Designing a minibinder for a DHHA1 domain-containing protein

The target is a DHHA1 domain-containing protein from Pseudomonadota.

Target sequence: MFGNQLAVESPTQAHAVLTAKPGGGYVVSVRAPLVAKSGADELCSQFDTGGGRKGAAGINHLPDAELGRFIATFFAVFSRS

Starting binder sequence: SSNAESPAEAAAKAAERQKFLSNILDALKGKVTRKQAKYVKRFVRDIFHQKFGTEDEAAQRELDNFMKQLDELAKQNQ

Predicted starting complex, target first:
């Protein structure tokens, strides 16, 4: 069974796309707000398989158990602008 | 019969749902604004449906309760 993509946006226009993996967990892609163009690497580097650039970063495998922390960190990082 | 869920499967899913929602609520306590709350609610609803489906009325009640709790957190942070 194939997973679906899920999208989330912050009030400051940061975006994340989560793609469900067949074996569980997610691949995550994060785009920083167009205005600030920073924060994506700050967010994703807090996760084991995460990294990237200030404007665009990702997490290669986000376990289900880490979803809460991801959500909290996403909005915390991108609440500054 | 092919769609029937065993009691063990139902119990395991209930435990996962409670852990998922509790973890998110704890992580957001004291940090969510009213503006952010609607974005968080949309995201949590979408991922909750993707993970747990839309067929379980108990799950829907748990999600509704989460949404109310999140709204209360946002009000307390103004």

All structures and outcomes here are computed predictions, with no experiment behind them.

Q: On the binder's second helix, Y39 lies against the target's E9, S10, P11 and F75, while V44 just grazes its I71. Is predicted binding impaired by Y39N+V44K?

A: Yes, severely, and the model cannot place the binder with confidence. Losing a broad ring and adding a charge near a hydrophobic surface could each hurt. The starting design remains the parent sequence, the best so far, on which the next mutations are made.

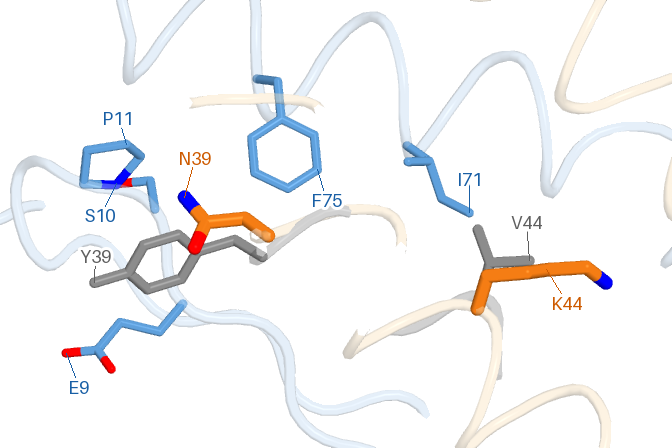
Y39N+V44K near target E9, S10, P11, I71 and F75, with old side chains gray, new ones orange and target residues blue. Dashes in these pictures mark polar contacts in a single prediction; the text counts only contacts that most of the models share.

Q: I24, on the binder's first helix, touches target I71, and Q36, on its second, touches target P11. Is I24T+Q36N predicted to improve on the parent sequence?

A: Yes, an improvement, and both mutations carry forward. T24 settles against target G68, while N36 keeps P11 and gains a hydrogen bond to target S79. The smaller threonine may fit better, or the new bond may help; this design cannot separate the two.

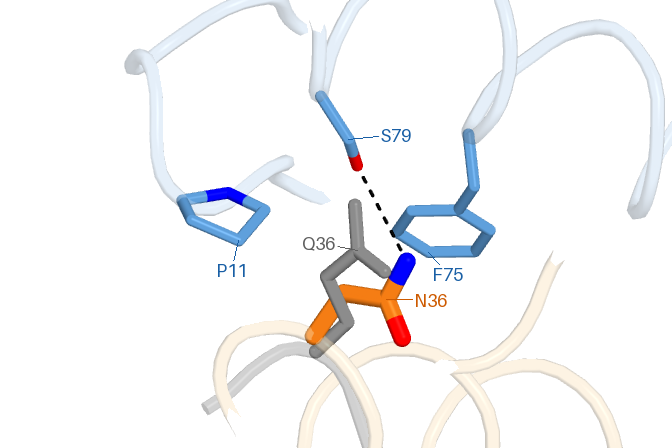
Q36N with target P11, F75 and S79.

Q: The binder's F43, on the second helix, reaches the target's V8, L18, F70, I71 and F75. What would you expect for binding from F43Q?

A: A steep predicted decline, with no reliable bound structure. Glutamine probably pushes a polar amide into a hydrophobic patch that offers it few hydrogen-bond partners. The parent sequence stays.

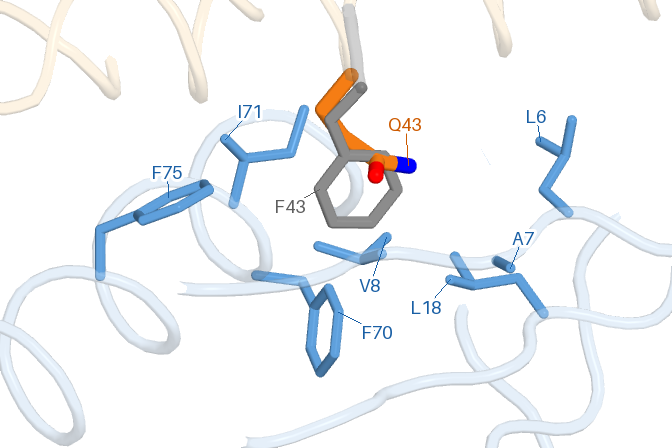
F43Q with target V8, L18, F70, I71 and F75.

Q: F20, on the binder's first helix, meets target L67, and I47, on its second, meets target L6, L67 and I71. Verdict on F20Y+I47V?

A: Detrimental to predicted binding, so neither is kept. Y20 only skims L67, V47 only skims L6 and L67, and the binder's F43 loses target F70 and F75. An added hydroxyl and a shorter side chain together seem to loosen the hydrophobic packing.

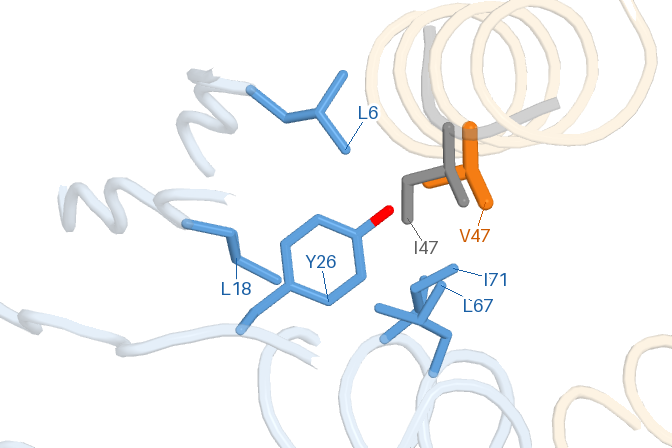
I47V with target L6, L67 and I71.

Q: The binder's V44 has only that faint contact with target I71. Could you say whether V44N alone is predicted to favour binding?

A: No, it is strongly unfavourable and is dropped. N44 still grazes I71, and the binder's Q50 stops packing against target Y26. Such small shifts hardly explain the result; perhaps valine supports the binder's own fold.

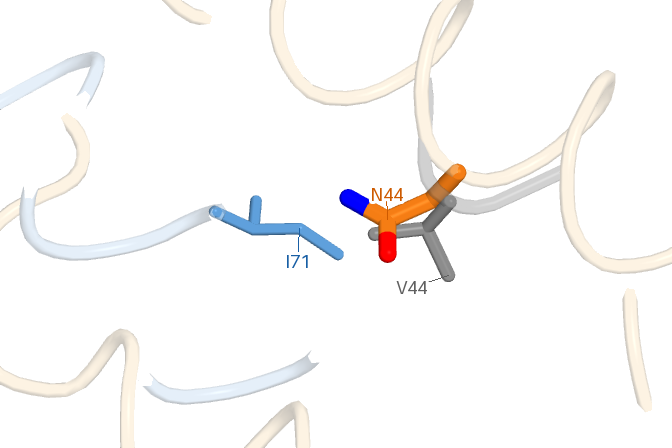
V44N with target I71.

Q: L28, on the binder's first helix, rests against target A72. Does L28N impair predicted binding?

A: Not at all; it is enhanced, and N28 joins the parent sequence. Asparagine keeps the A72 contact and hydrogen-bonds to the target backbone at G68 and A72. These small residues probably leave the backbone within reach of an amide. The gain comes even though binder N36 loses target P11 and S79, and binder Y39 loses target E9.

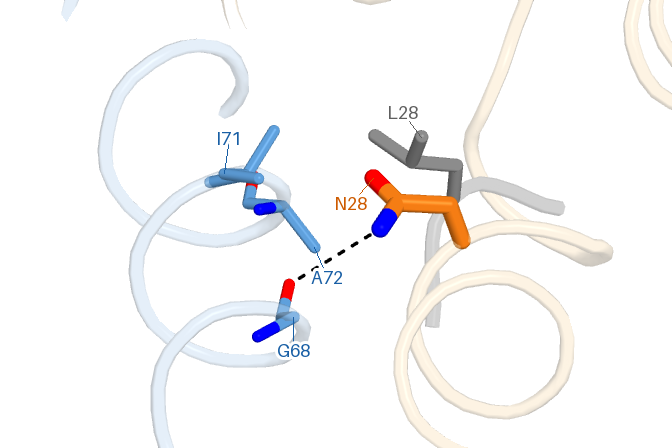
L28N with target G68, I71 and A72.

Q: N23, on the binder's first helix, brushes target A65, much as V44 brushes target I71. Would N23T+V44Y be predicted to beat the parent sequence?

A: No, it is a long step backward, with no dependable placement on the target. N23T may contribute, but V44 has now been replaced by charged, polar and aromatic residues, always in designs that fare badly. The parent sequence is unchanged.

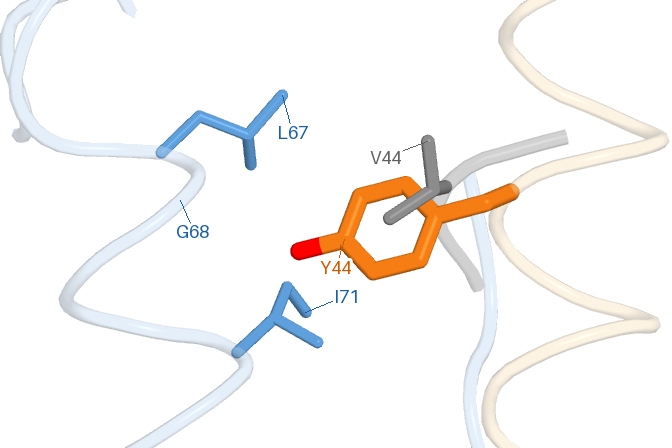
V44Y with target L67, G68 and I71.

Q: A27, on the binder's first helix, sits against target G68, and Y39 now touches target P11 and F75. If you tried A27V+Y39F, what would you anticipate?

A: A decline in predicted binding, so both are set aside. V27 still meets G68, and F39 keeps P11 and F75 while adding target S10. The contacts give no clear reason, though valine may crowd a close approach between helices.

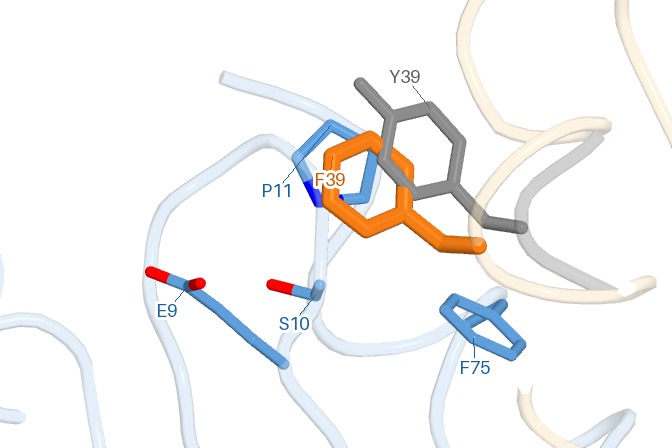
Y39F with target E9, S10, P11 and F75.

Q: The binder's F43 now contacts target V8, L18, F70, I71, F74 and F75, and its I47 contacts target L6, L67 and I71. Your verdict on F43D+I47V?

A: Highly detrimental in the prediction, which settles on no convincing complex. Burying aspartate's charge among hydrophobic residues is probably costly, and valine may weaken the neighbouring packing. Neither carries forward.

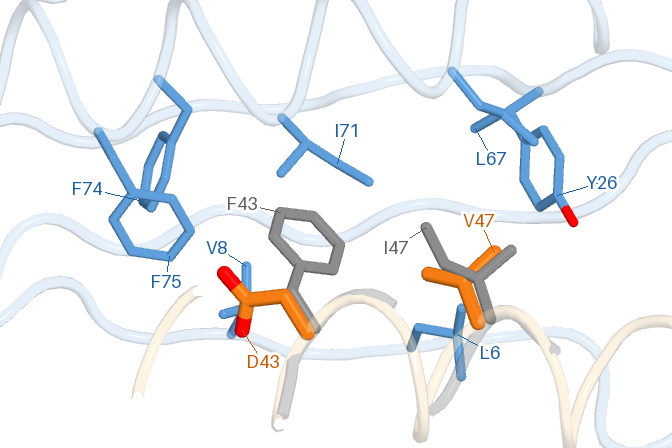
F43D+I47V laid onto the earlier design's pose, with target L6, V8, L67, I71, F74 and F75.

Q: The binder's T24 lies on target G68, and its Y39 on target P11 and F75. Is T24V+Y39E a favourable change for predicted binding?

A: No, unfavourable, and the parent sequence stands. Both new residues keep those partners, and a potentially repulsive pairing of binder E16 with target D64 even disappears. The contacts leave the decline unexplained, although glutamate may cover proline and phenylalanine less well than a ring does.

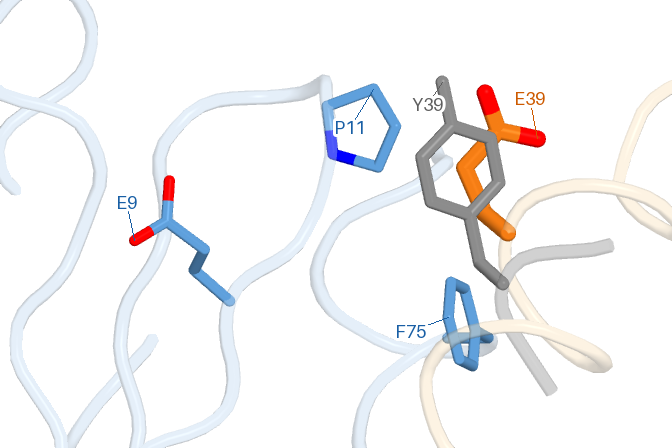
Y39E with target E9, P11 and F75.

Q: The binder's A27 faces target G68, and its I47 spans target L6, L67 and I71. Is modelled binding impaired by A27R+I47V?

A: Yes, badly, and both are discarded. R27 touches G68 but also meets the target's R69, bringing two positive charges together, while V47 retains only L6. Repulsion and lost packing may both contribute.

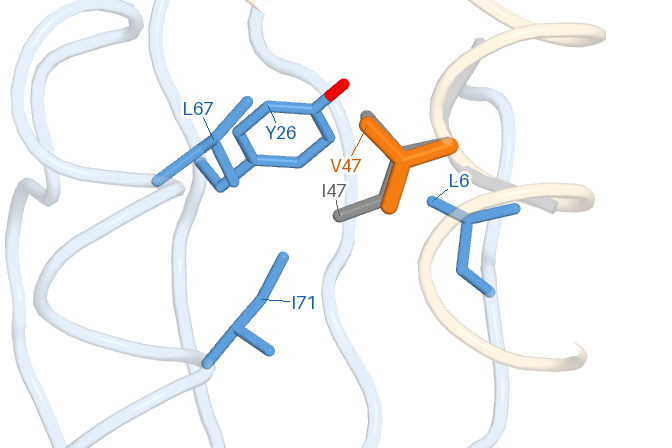
I47V with target L6, L67 and I71.

Q: The binder's N23 makes slight contact with target A65, and K51, on its second helix, forms a salt bridge with target D64. Is N23F+K51L a predicted improvement on the parent sequence?

A: No, a major step backward, and the binder's position becomes uncertain. Leucine cannot form the salt bridge, and phenylalanine may be too bulky beside A65. Either could be responsible, and neither is retained.

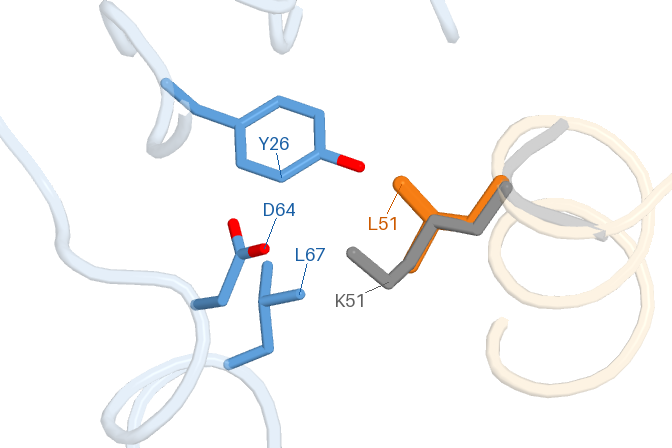
K51L laid onto the earlier design's pose, with target Y26, D64 and L67.

Q: The binder's N23 grazes target A65, and its F43 fills the target patch of V8, L18, F70, I71, F74 and F75. What outcome would you anticipate from N23Q+F43T?

A: An improvement in predicted binding, making this the parent sequence. The longer Q23 reaches A65 properly, T43 touches just V8 and I71, and binder E16 is no longer close to target D64. Unlike glutamine or aspartate, threonine offers a methyl group on a short, uncharged side chain, which may suit the patch. The credit cannot be divided, but a large ring is evidently dispensable here in the model.

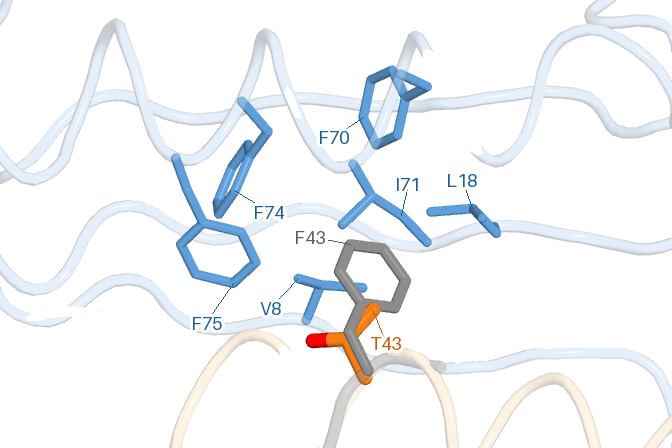
F43T with target V8, L18, F70, I71, F74 and F75.

Q: A4, in a loop near the binder's N-terminus, has no lasting contact with the target. Verdict on A4S?

A: Neutral for predicted binding. S4 finds no stable partner either, so its hydroxyl presumably just faces water. The parent sequence keeps A4.

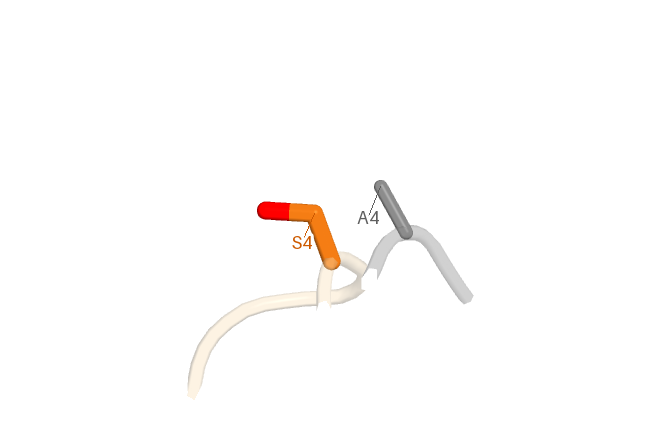
A4S, with no target residue close enough to be drawn.

Q: On the binder's second helix, Y39 touches target S10, P11 and F75, while Q50 touches target L6 and hydrogen-bonds to target Y26. Could you say whether Y39R+Q50K is expected to favour binding?

A: No, it is unfavourable and is not kept. Both residues preserve their packing and bond to the target backbone, R39 at E9 and K50 at G3, and binder K31 gains target A72. However, the Y26 bond is gone and binder E16 again approaches target D64, which may outweigh those additions.

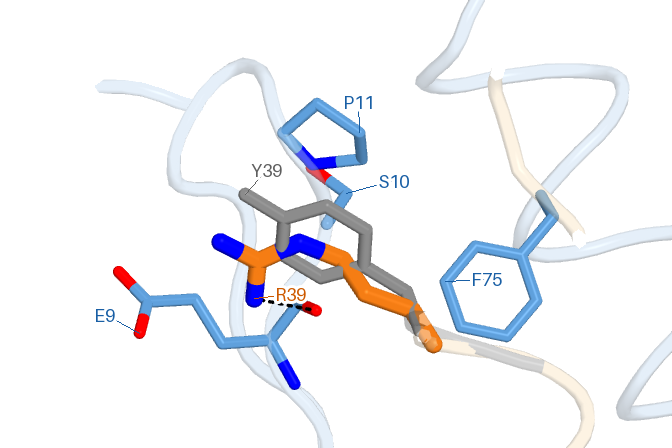
Y39R with target E9, S10, P11 and F75.

Q: The binder's N28 touches target A72 and bonds to the backbone there and at G68, while its I47 meets target L6, L67 and I71. Does N28L+I47K impair predicted binding?

A: Yes, greatly, leaving no trustworthy docked structure. Leucine cannot make those side-chain hydrogen bonds, and lysine brings a charge to a hydrophobic site, so both are suspects. The parent sequence holds.

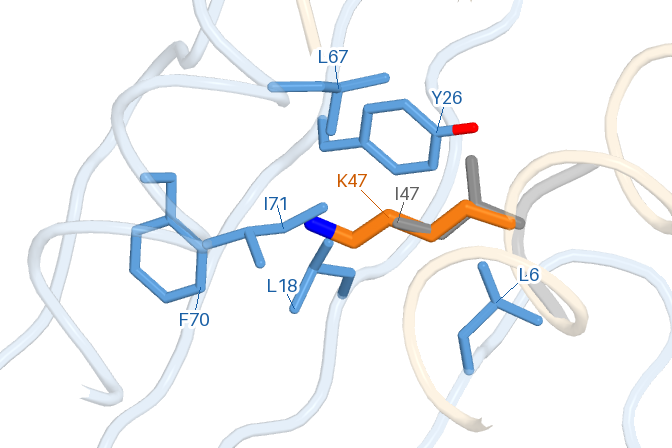
I47K laid onto the earlier design's pose, with target L6, L67 and I71.

Q: Suppose only the binder's N28 changes, the residue bonded to target G68 and A72. Is N28L predicted to improve on the parent sequence?

A: No, it falls far behind, again without a reliable placement, so N28 stays. This mutation alone could account for the previous result. Leucine was tolerated in the starting design, so the interface may have come to depend on the backbone bonds as other residues changed.

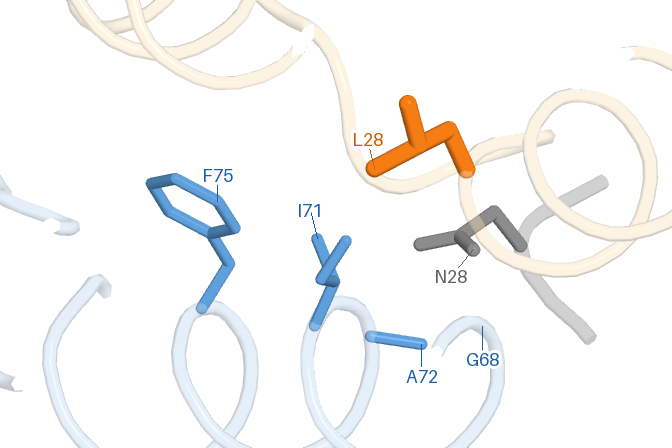
N28L with target G68, I71, A72 and F75.

Q: The binder's Q50 touches target L6 and bonds to target Y26, and its K51 pairs with target D64. What would you expect from Q50N+K51Q?

A: A large predicted decline, so both are rejected. N50 keeps the Y26 bond but loses L6, and Q51 merely brushes target Y26, D64 and L67. Binder N36 regains target P11, but binder Q23 loses target A65 and binder N28 loses its bond to target A72. Shorter reach and the missing salt bridge may unsettle both helices.

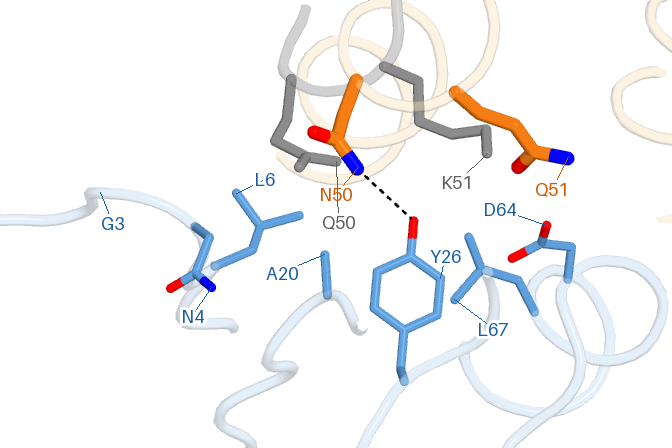
Q50N+K51Q with target L6, Y26, D64 and L67.

Q: The binder's F20 and I47 both rest on target L67, with I47 also reaching target L6 and I71. Verdict on F20P+I47R?

A: Very detrimental by prediction, with no credible bound arrangement, and neither is adopted. Proline may disrupt the first helix as well as removing an aromatic contact, and arginine puts a charge against hydrophobic residues.

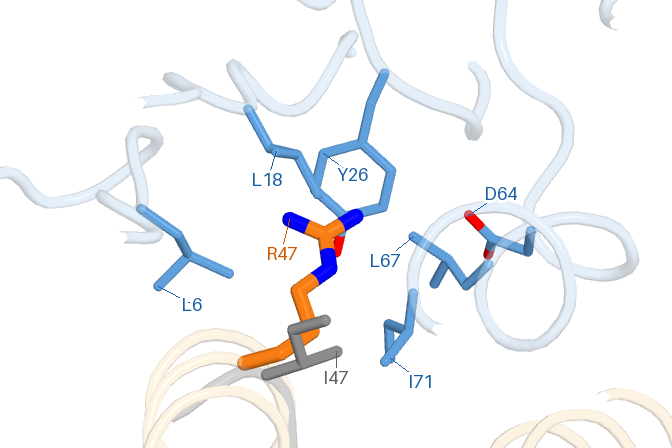
I47R laid onto the earlier design's pose, with target L6, L67 and I71.

The best design overall carries N23Q+I24T+L28N+Q36N+F43T. It is predicted to bind far better than the start, with a confidently modelled interface.

Final binder sequence: SSNAESPAEAAAKAAERQKFLSQTLDANKGKVTRKNAKYVKRTVRDIFHQKFGTEDEAAQRELDNFMKQLDELAKQNQ

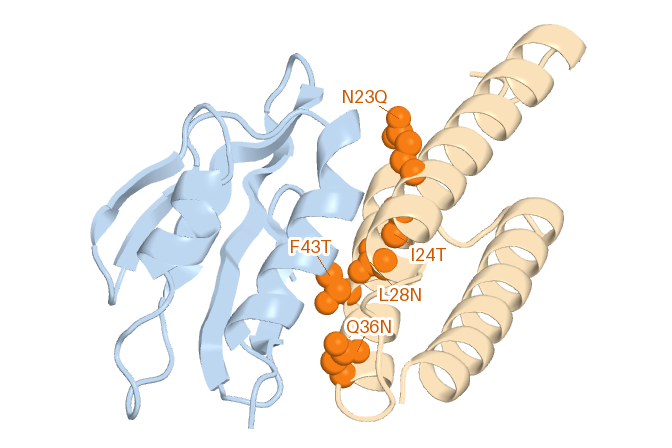
The whole final complex, with the target pale blue, the binder pale orange and side chains that differ from the start as orange spheres.

What does this target want from a binder? Along the binder's first helix, the predictions favor a close fit to the target helix: F20 on L67, Q23 on A65, and small T24 and A27 against G68. The clearest single preference is for asparagine at binder position 28, whose amide reaches the target backbone at G68 and A72.

Along the second helix, they favor hydrophobic cover, with Y39 on the target's S10, P11 and F75, V40 on its F75, and I47 on its L6, L67 and I71. Compact T43 serves against target V8 and I71, and V44 is worth keeping despite its slight contact. At the edge, binder Q50 supplies a hydrogen bond to target Y26 and binder K51 a salt bridge to target D64. Many of these positions changed only in pairs, so their individual importance remains an inference.

The predictions disfavor glutamine at binder position 43, asparagine at 44 and a return to leucine at 28. More tentatively, they argue against charges at 39, 43 or 47, shortening I47, a positive residue beside target R69, and giving up the salt bridge to target D64.